# Side-chain substitutions in a nanobody directed at a tRNA-binding domain

A polar protein surface poses a chemical problem for a binder: its charged and amide groups are already well solvated, and any contact must repay the cost of displacing water. The site examined here, on the tRNA-binding domain of *Staphylococcus aureus* methionine–tRNA ligase, consisted mostly of strands on which such groups lay among a few aliphatic side chains.

Target sequence: DFDKVEIKAATIIDAEHVKKSDKLLKIQVDLDSEQRQIVSGIAKFYTPDDIIGKKVAVVTNLKPAKLMGQKSEGMILSAEKDGVLTLVSLPSAIPNGAVIK

Starting nanobody (VHH): QVQLQESGGGLVQPGGSLRLSCAASGFTVSDYTMSWVRQAPGEGREWVSTIKHKGGKTYYADSVEGRFTIARDNVKNTLYLLMDSLKSDDTAVYYCARWPKFGSTDKKPYWGQGTQVTVSS

A model of the two together, with the target as the first chain:
């Protein structure tokens, strides 16, 4: 069941490690009209300090999920190759909630 | 009742300094991650700075790092933004924001009414 993917710009405003997980961060993102919690498996590549303030691309029309008991309401886009992972980032000038096409 | 009241804005020359205050009531500022966010005329809101609830670690947008300092006074229950070396690009309405806690079902942040900062020669 594959619908059109909605991707919007968001700012990471807070992040913490998920307790008892060495792979997951829980992340608060600001989409302008709302804030969401997202759980992402990037903790081996990023600390909370590395990502707070970054403007990122977020898939916003996924059904909510739980990972290690933590609710996740989207997916932060990343690129990965050969053991290198980076978040898909946007210039700070782009407003939160901007649609990425 | 949660209330946030910003003050301290004004007209200042380039290179000048201001201290913004955000008086909070209805909650304890140290219990929440809080931010300053600004909005210039005709633009969207721009994140400026964040202070985390526990430990008080601070974070800044690249455009203000080294010039602005976010701080809080837990006795006065007040959030501050100390702004130095102001530039015309810093002209905006500045809002303080209280963000929801992780795991909260309430997704709504709280905002103040804002305080105007104008940097002009």
């Amino acid at each position: 069941d594959f619908d059109k993917v909605e991707i919007k710009a968001a700012t990471i405003i807070d992040a913490e490690h998920v307790k008892k997980s060495d792979k997951l961060l829980k992340i608060q993102v600001d989409l302008d009209s709302e804030q969401r919690q997202i759980v992402s498996g990037i903790a081996k590549f990023y600390t909370p300090d590395d990502i707070i303030g970054k403007k990122v691309a977020v898939v916003t029309n996924l059904k909510p999920a739980k990972l290690m008991g933590q609710k996740s309401e989207g997916m932060i886009l990343s690129a990965e190759k050969d053991g290198v992972l980076t978040l898909v980032s946007l210039p700070s000038a782009i407003p939160n909630g901007a649609v990425i096409k | 009742q949660v209330q946030l009241q910003e003050s301290g804005g004004g007209l200042v020359q380039p290179g000048g300094s201001l201290r913004l205050s955000c008086a909070a009531s209805g909650f304890t500022v140290s219990d929440y991650t809080m931010s300053w966010v600004r909005q210039a005329p005709g633009e969207g809101r721009e994140w400026v700075s964040t202070i985390k609830h526990k430990g008080g670690k601070t974070y800044y947008a690249d455009s203000v790092e080294g010039r602005f300092t976010i701080a809080r006074d837990n006795v006065k229950n007040t959030l501050y933004l100390l702004m130095d070396s102001l530039k015309s690009d810093d002209t905006a309405v500045y809002y303080c924001a209280r963000w929801p806690k992780f795991g909260s079902t309430d997704k709504k942040p709280y905002w103040g009414q804002g305080t105007q900062v104008t940097v002009s020669s």

All complexes were modelled, so the structures and binding outcomes alike were predictions rather than measurements. Each design was made from, and compared with, the best one so far, termed the incumbent. Residues were numbered sequentially along each chain, without an antibody numbering scheme.

## Design 1: F102L

The CDR3 substitution F102L was predicted to be slightly beneficial. Leucine lay against the same target residues as phenylalanine had: Asp14, Ala15, Glu16, Lys26, Ile27, Gln28 and Gln37. Binder His53 also gained a hydrogen bond to target Glu16. A branched aliphatic group apparently filled this patch at least as well as an aromatic ring, and the design became the incumbent.

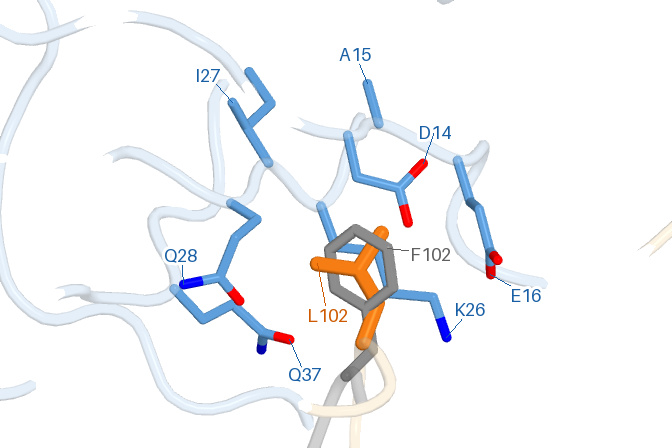
F102L, with the old side chain in gray, the new one in orange and target residues, including Asp14, Lys26 and Gln28, in blue. Throughout, dashed lines are the polar contacts of just the one model drawn; only those that persist from model to model count as bonds in the text.

## Design 2: K52Q and K57R

Together, K52Q and K57R in CDR2 were predicted to be neutral. Gln52 replaced lysine's salt bridge to target Asp14 with a hydrogen bond, kept the bond to the target's Ala15 backbone and added packing against target Ile52. Arg57 preserved the salt bridge to target Asp49 but lost the packing there. Gains and losses may have cancelled, and the incumbent stood.

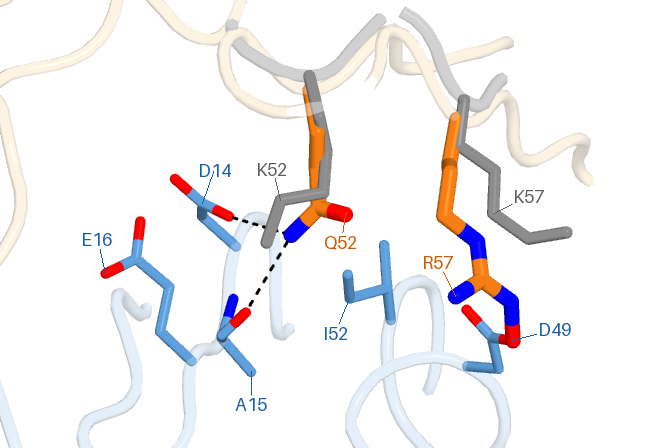
K52Q and K57R beside target Asp14, Ala15, Asp49 and Ile52.

## Design 3: K52R, H53Y and G103S

The predicted effect of K52R, H53Y and G103S was slightly positive. Arg52 gave up the backbone bond to target Ala15 but formed salt bridges with both Asp14 and Glu16, packing against target Glu16 and Ile52. Tyr53 kept histidine's hydrogen bond to target Glu16 and added packing. Ser103 retained glycine's backbone bond to target Gln37, while its hydroxyl reached target Lys26 and Gln70. The backbone of binder Pro100 also bonded to target Gln28.

The broader polar network probably helped, although no single substitution could be credited. All three were carried forward.

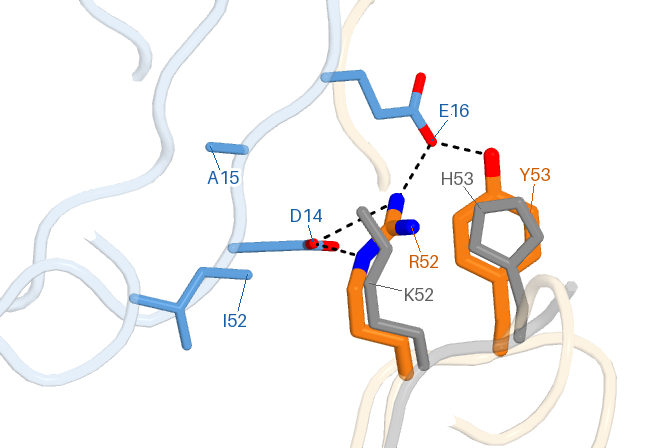
K52R and H53Y beside target Asp14, Ala15, Glu16 and Ile52.

## Design 4: R52Y and K57H

Combining R52Y with K57H was predicted to weaken binding greatly, and the pair was discarded. No reliable pose emerged, so the new contacts were unknown. In the incumbent, Arg52 and Lys57 had paired with target Asp14, Glu16 and Asp49; removing both positive charges opposite these carboxylates was a plausible cause.

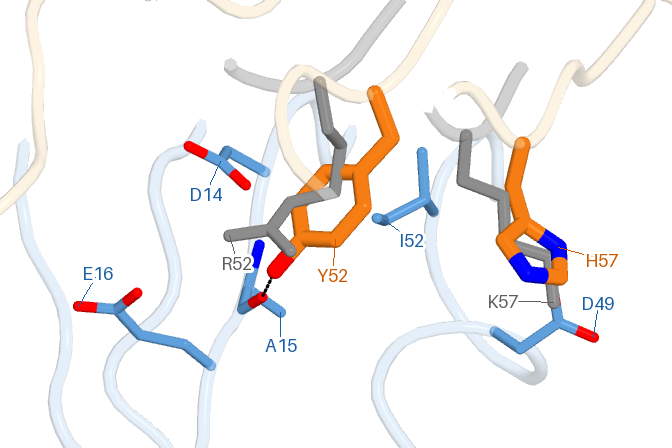
R52Y and K57H with target Asp14, Glu16 and Asp49.

## Design 5: T33R

On its own, T33R in CDR1 was predicted to be strongly deleterious. Thr33 had packed against target Asp14 and hydrogen-bonded to it, whereas the arginine variant could not be placed with confidence. Although its charge suited an aspartate, arginine may have been too large for a position so close to the target. Threonine was retained.

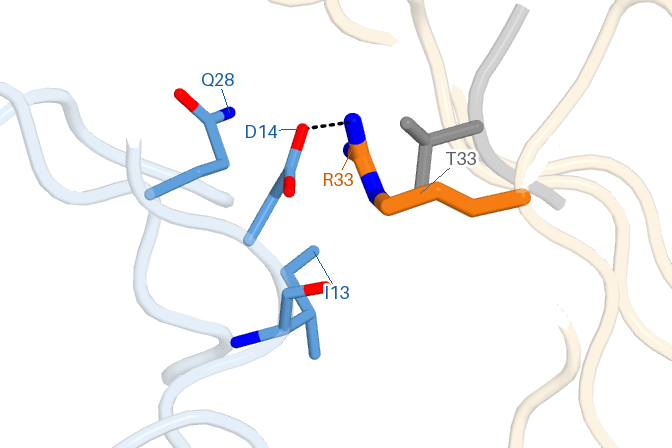
T33R with target Ile13, Asp14 and Gln28.

## Design 6: K107Q

For K107Q in CDR3, the predicted effect was negligible. Lys107 had formed a salt bridge with target Glu73 while lying near the like charge of target Lys71. Glutamine only grazed the surface, and binder Pro100 lost its backbone bond to target Gln28. The salt bridge seemed to be worth little, perhaps because the nearby repulsion offset it. The incumbent was unchanged.

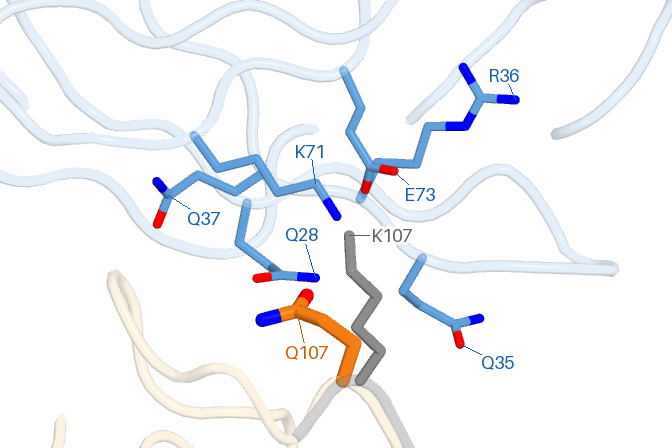
K107Q near target Gln28, Gln35, Lys71 and Glu73.

## Design 7: T50Y and W99I

T50Y in CDR2 and W99I in CDR3 had a large negative predicted effect and were not kept. Tyr50 rested on target Ile13, which threonine had scarcely reached. Ile99 also contacted Ile13, but lacked tryptophan's reach to target Asp30 and Gln35. Binder Trp47 exchanged its contact with target Thr11 for Asp30, and binder Thr33 lost target Asp14. Redistributing bulk between the loops may have shifted how the nanobody sat.

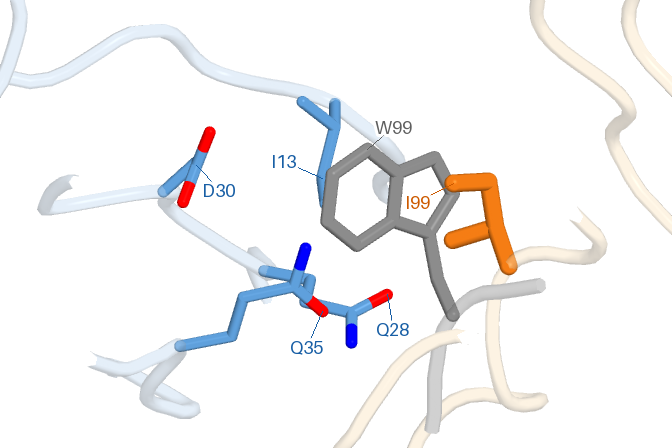
W99I beside target Ile13, Asp30 and Gln35.

## Design 8: Y53L and L102D

Y53L with L102D was predicted to weaken binding severely. Leu53 made no lasting contact where tyrosine had engaged target Glu16. Asp102 packed and formed a salt bridge with target Lys26 but abandoned the rest of leucine's patch. A carboxylate was probably costly to bury near target Asp14 and Glu16, although the loss at binder position 53 could also have contributed. Neither substitution was adopted.

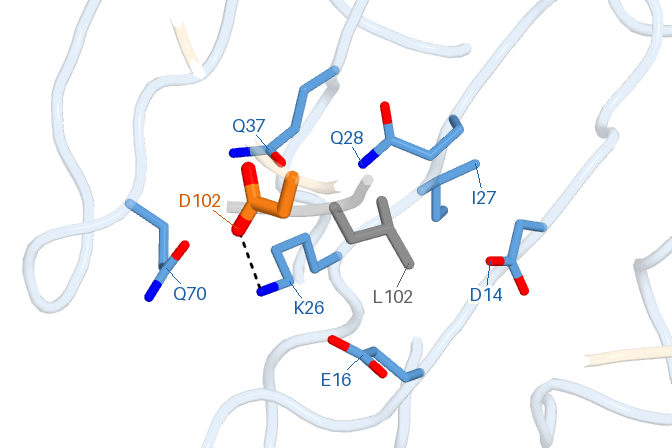
L102D among target Asp14, Glu16, Lys26 and Gln28.

## Design 9: K101S and P109A

K101S and P109A, both in CDR3, were predicted to strengthen binding. Ser101, like the lysine before it, only brushed target Gln28, and Ala109 packed against target Gln35 as proline had. Binder Pro100 gained packing against the same glutamine. These small contact changes did not readily explain the clear improvement. The design became the incumbent.

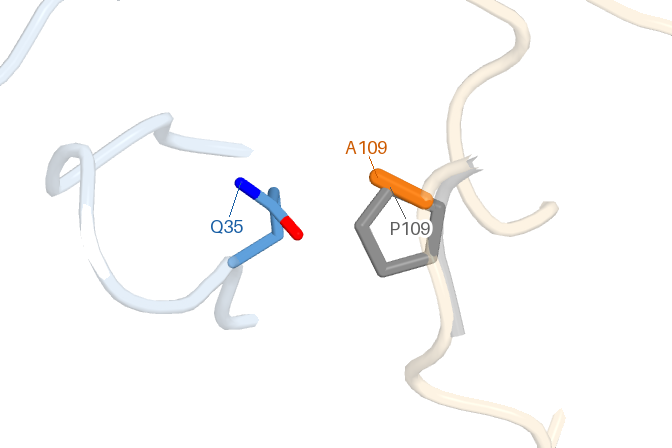
P109A beside target Gln35.

## Design 10: K57V and Y59H

The CDR2 pair K57V and Y59H was predicted to be deleterious. His59 reproduced tyrosine's contacts with target Asp49 and Ile52, but the short, uncharged Val57 lost the salt bridge to Asp49. Binder Arg52 paired with that aspartate at the expense of target Glu16, and binder Ala109 lost its packing against target Gln35. Arg52 seemingly could not cover all the acidic groups alone. The incumbent remained.

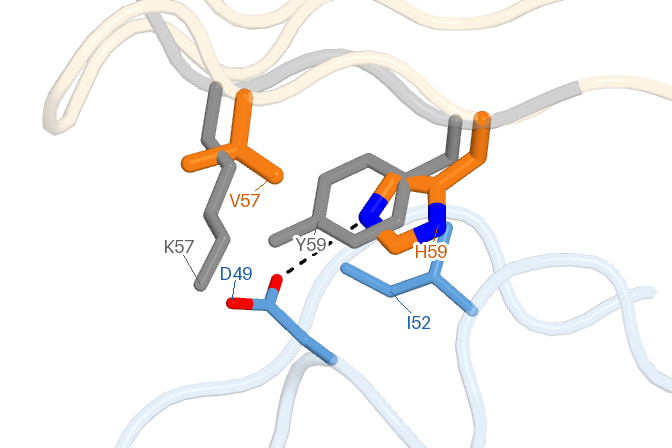
K57V and Y59H beside target Asp49 and Ile52.

## Design 11: S103Q and K107L

The predicted effect of S103Q and K107L was strongly negative, and both were dropped. Gln103 bonded to target Glu16 in place of serine's partners, target Lys26, Gln37 and Gln70. Leu107 lost the salt bridge to target Glu73 and found no stable replacement, while binder Arg52 and Tyr53 lost packing. Because removing that bridge had been neutral in design 6, the longer side chain at 103 was the likelier cause, though it was not tested alone.

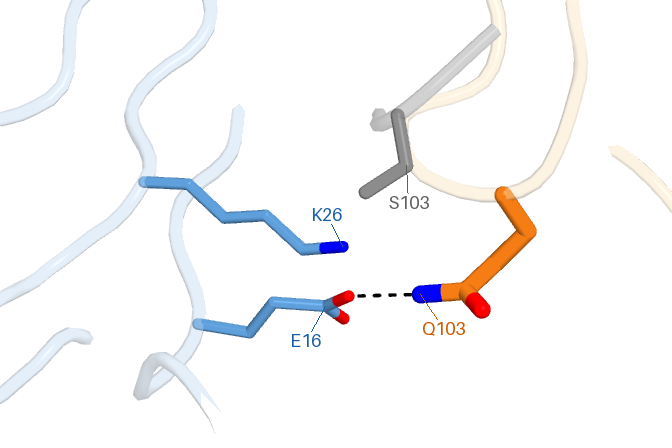
S103Q near target Glu16 and Lys26, with the old binder laid onto the new pose.

## Design 12: T33H and S101L

Introducing T33H and S101L was predicted to be highly deleterious. His33 still touched target Asp14 but lacked threonine's hydrogen bond, and Leu101 remained as marginal to target Gln28 as serine had been. Binder Arg52 and Tyr53 no longer packed against target Glu16. As with T33R, extra bulk at position 33 may have disturbed the fit, although an effect of Leu101 was not excluded. The incumbent was kept.

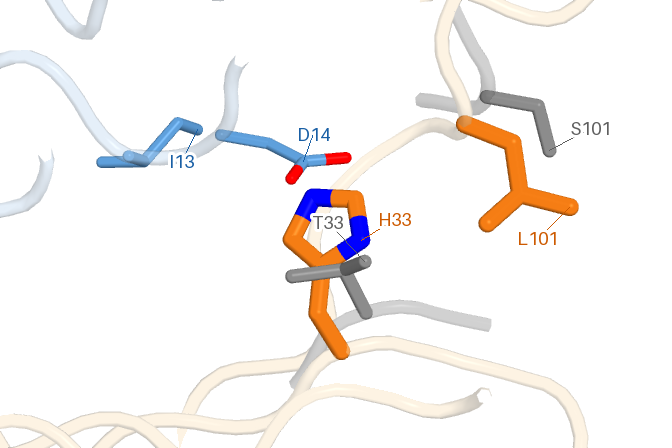
T33H and S101L with target Ile13 and Asp14.

## Design 13: R52Y, P100H and L102R

R52Y, P100H and L102R together were predicted to weaken binding greatly and were set aside. The modelled pose was too uncertain to interpret. The substitutions removed arginine's charge opposite target Asp14 and Glu16, replaced the rigid proline beside target Gln28 and Gln35, and put a long cation in leucine's place. Any of these could have been responsible.

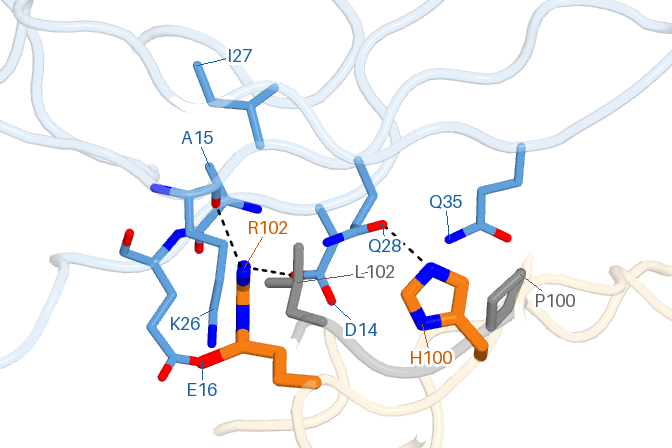
L102R and P100H with target Asp14, Lys26, Gln28 and Gln35.

## Design 14: T50Y and L102M

For T50Y with L102M, a large negative effect was predicted. Tyr50 extended over target Thr11 and Ile13, while Met102 lost leucine's contacts with target Ala15, Ile27 and Gln37. As in design 7, binder Thr33 parted from target Asp14 and binder Trp47 from target Thr11. This recurrence suggested that Tyr50 made its contacts by displacing its neighbours. Neither substitution was carried forward.

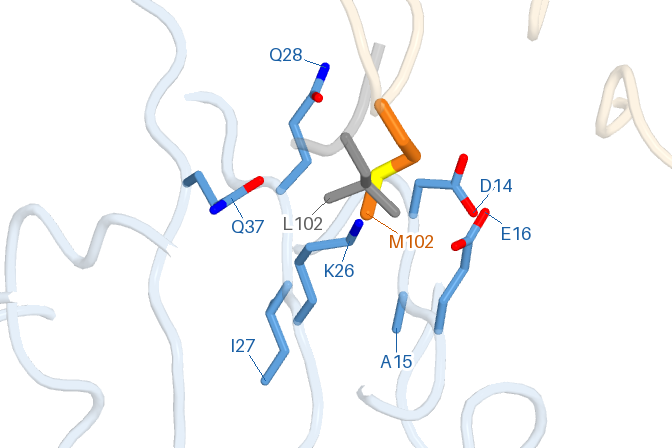
L102M among target Ala15, Lys26, Ile27 and Gln37.

## Design 15: D106S and K107R

D106S and K107R in CDR3 were predicted to strengthen binding slightly. Neither aspartate nor serine at 106 contacted the target consistently. Arg107 hydrogen-bonded to target Gln28, whereas lysine had lain by target Lys71 and Glu73. Binder Pro100 lost its backbone bond to that glutamine, and binder Arg52 gained packing against target Asp14. Either the new contacts or the removal of a negative charge near an acidic surface may have helped. Both substitutions entered the incumbent.

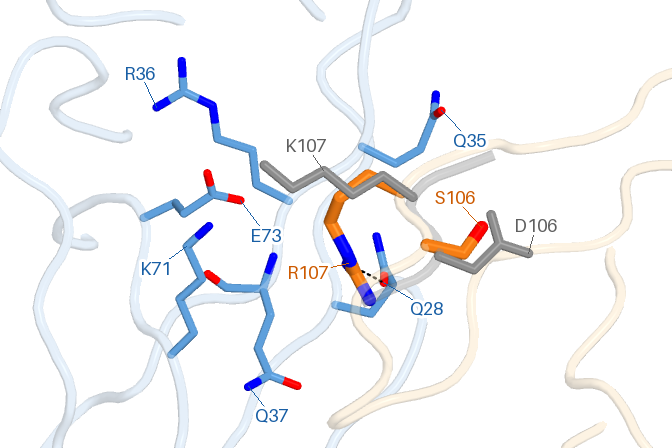
K107R and D106S near target Gln28, Lys71 and Glu73.

## Design 16: T33N, Y59E and W99Y

The combination of T33N, Y59E and W99Y was predicted to be severely deleterious, leaving the incumbent in place. Without a dependable pose, only the former contacts offered clues. Glutamate introduced a like charge where Tyr59 had bonded to target Asp49, and the other substitutions altered the residues facing target Asp14, Ile13, Asp30 and Gln35. Their effects could not be separated.

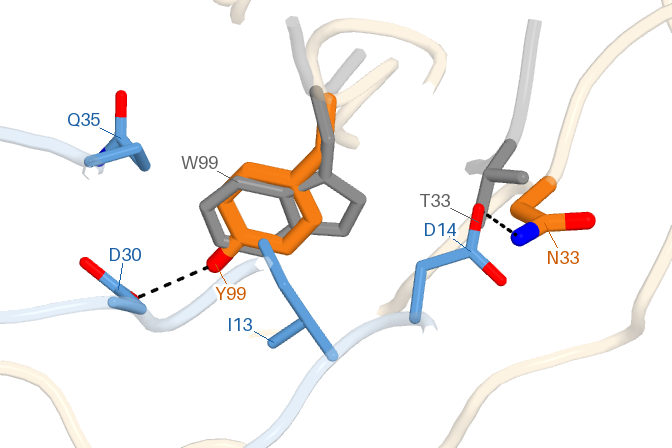
W99Y and T33N with target Ile13, Asp14, Asp30 and Gln35.

## Design 17: L102M and R107Y

Binding was predicted to weaken sharply with L102M and R107Y. Met102 gained a backbone bond to target Lys26 but again missed target Ile27 and Gln37. Tyr107 traded arginine's hydrogen bond to target Gln28 for packing against target Arg36 and Gln37. New backbone bonds from binder Pro100 and Ser101 to target Gln28 did not compensate. Unbranched methionine may have fitted less well than leucine, although it was never tested alone. The pair was rejected.

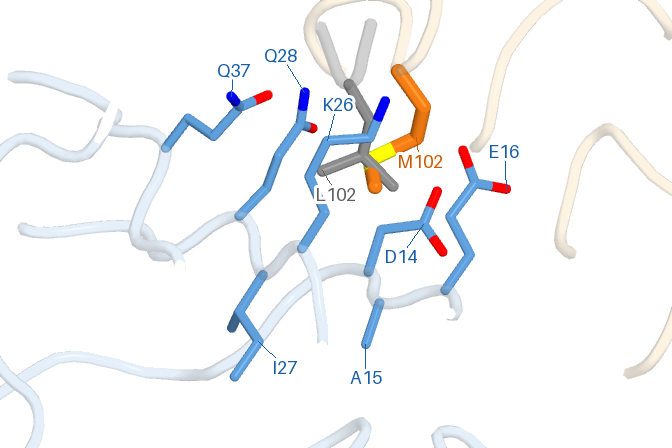
L102M beside target Lys26, Ile27, Gln28 and Gln37.

## Design 18: K57R and L102Q

K57R and L102Q had a strongly negative predicted effect and were not retained. Arg57 preserved lysine's packing and salt bridge with target Asp49. Gln102 hydrogen-bonded to target Asp14 but packed only against target Glu16 and Gln28, and binder Ser103 lost its bond to target Lys26. Since K57R had also appeared in a neutral design, the polar amide at 102 was the more probable cause.

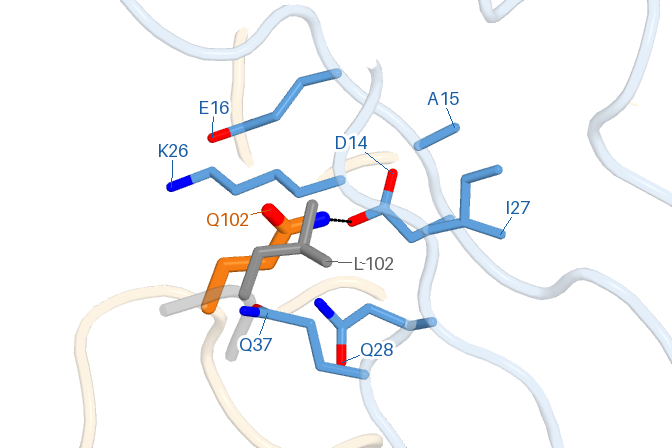
L102Q among target Asp14, Glu16, Lys26 and Gln28.

## What the predictions favored at this site

Design 15 was the best overall, with a confidently modelled interface and predicted binding far better than that of the starting nanobody. It carried K52R, H53Y, K101S, F102L, G103S, D106S, K107R and P109A.

Final sequence: QVQLQESGGGLVQPGGSLRLSCAASGFTVSDYTMSWVRQAPGEGREWVSTIRYKGGKTYYADSVEGRFTIARDNVKNTLYLLMDSLKSDDTAVYYCARWPSLSSTSRKAYWGQGTQVTVSS

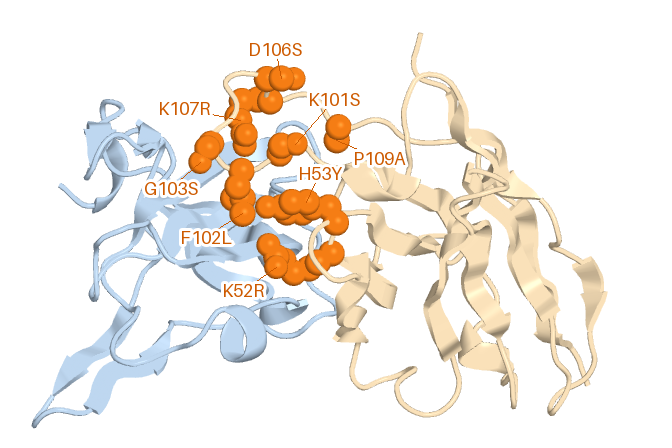
The final complex, with the target in pale blue, the binder in pale orange and side chains that differ from the start as orange spheres.

The predictions favored a binder that met the target's carboxylates with cations and hydrogen-bond donors. Binder Arg52 paired with target Asp14 and Glu16, supported by the small hydroxyl-bearing Thr33 and by Tyr53, while binder Lys57 and Tyr59 engaged target Asp49. Packing came from a hydrophobic leucine at binder position 102, the broad ring of Trp99 across target Ile13, Asp30 and Gln35, and framework Trp47 on target Thr11 and Gly53. Elsewhere in CDR3, the favored residues were a small polar serine at 103 and, as a pair, Ser101 and Ala109. Position 107 accepted lysine, glutamine or arginine.

The predictions disfavored designs with larger residues at binder positions 33, 50 or 103, tyrosine at 52, no positive charge at 57, or a charged, polar or unbranched side chain at 102. Only T33R was isolated among these, so the others remained inferences from combined substitutions. In general, a new salt bridge or hydrogen bond was not predicted to repay the loss of broad, close packing on this surface.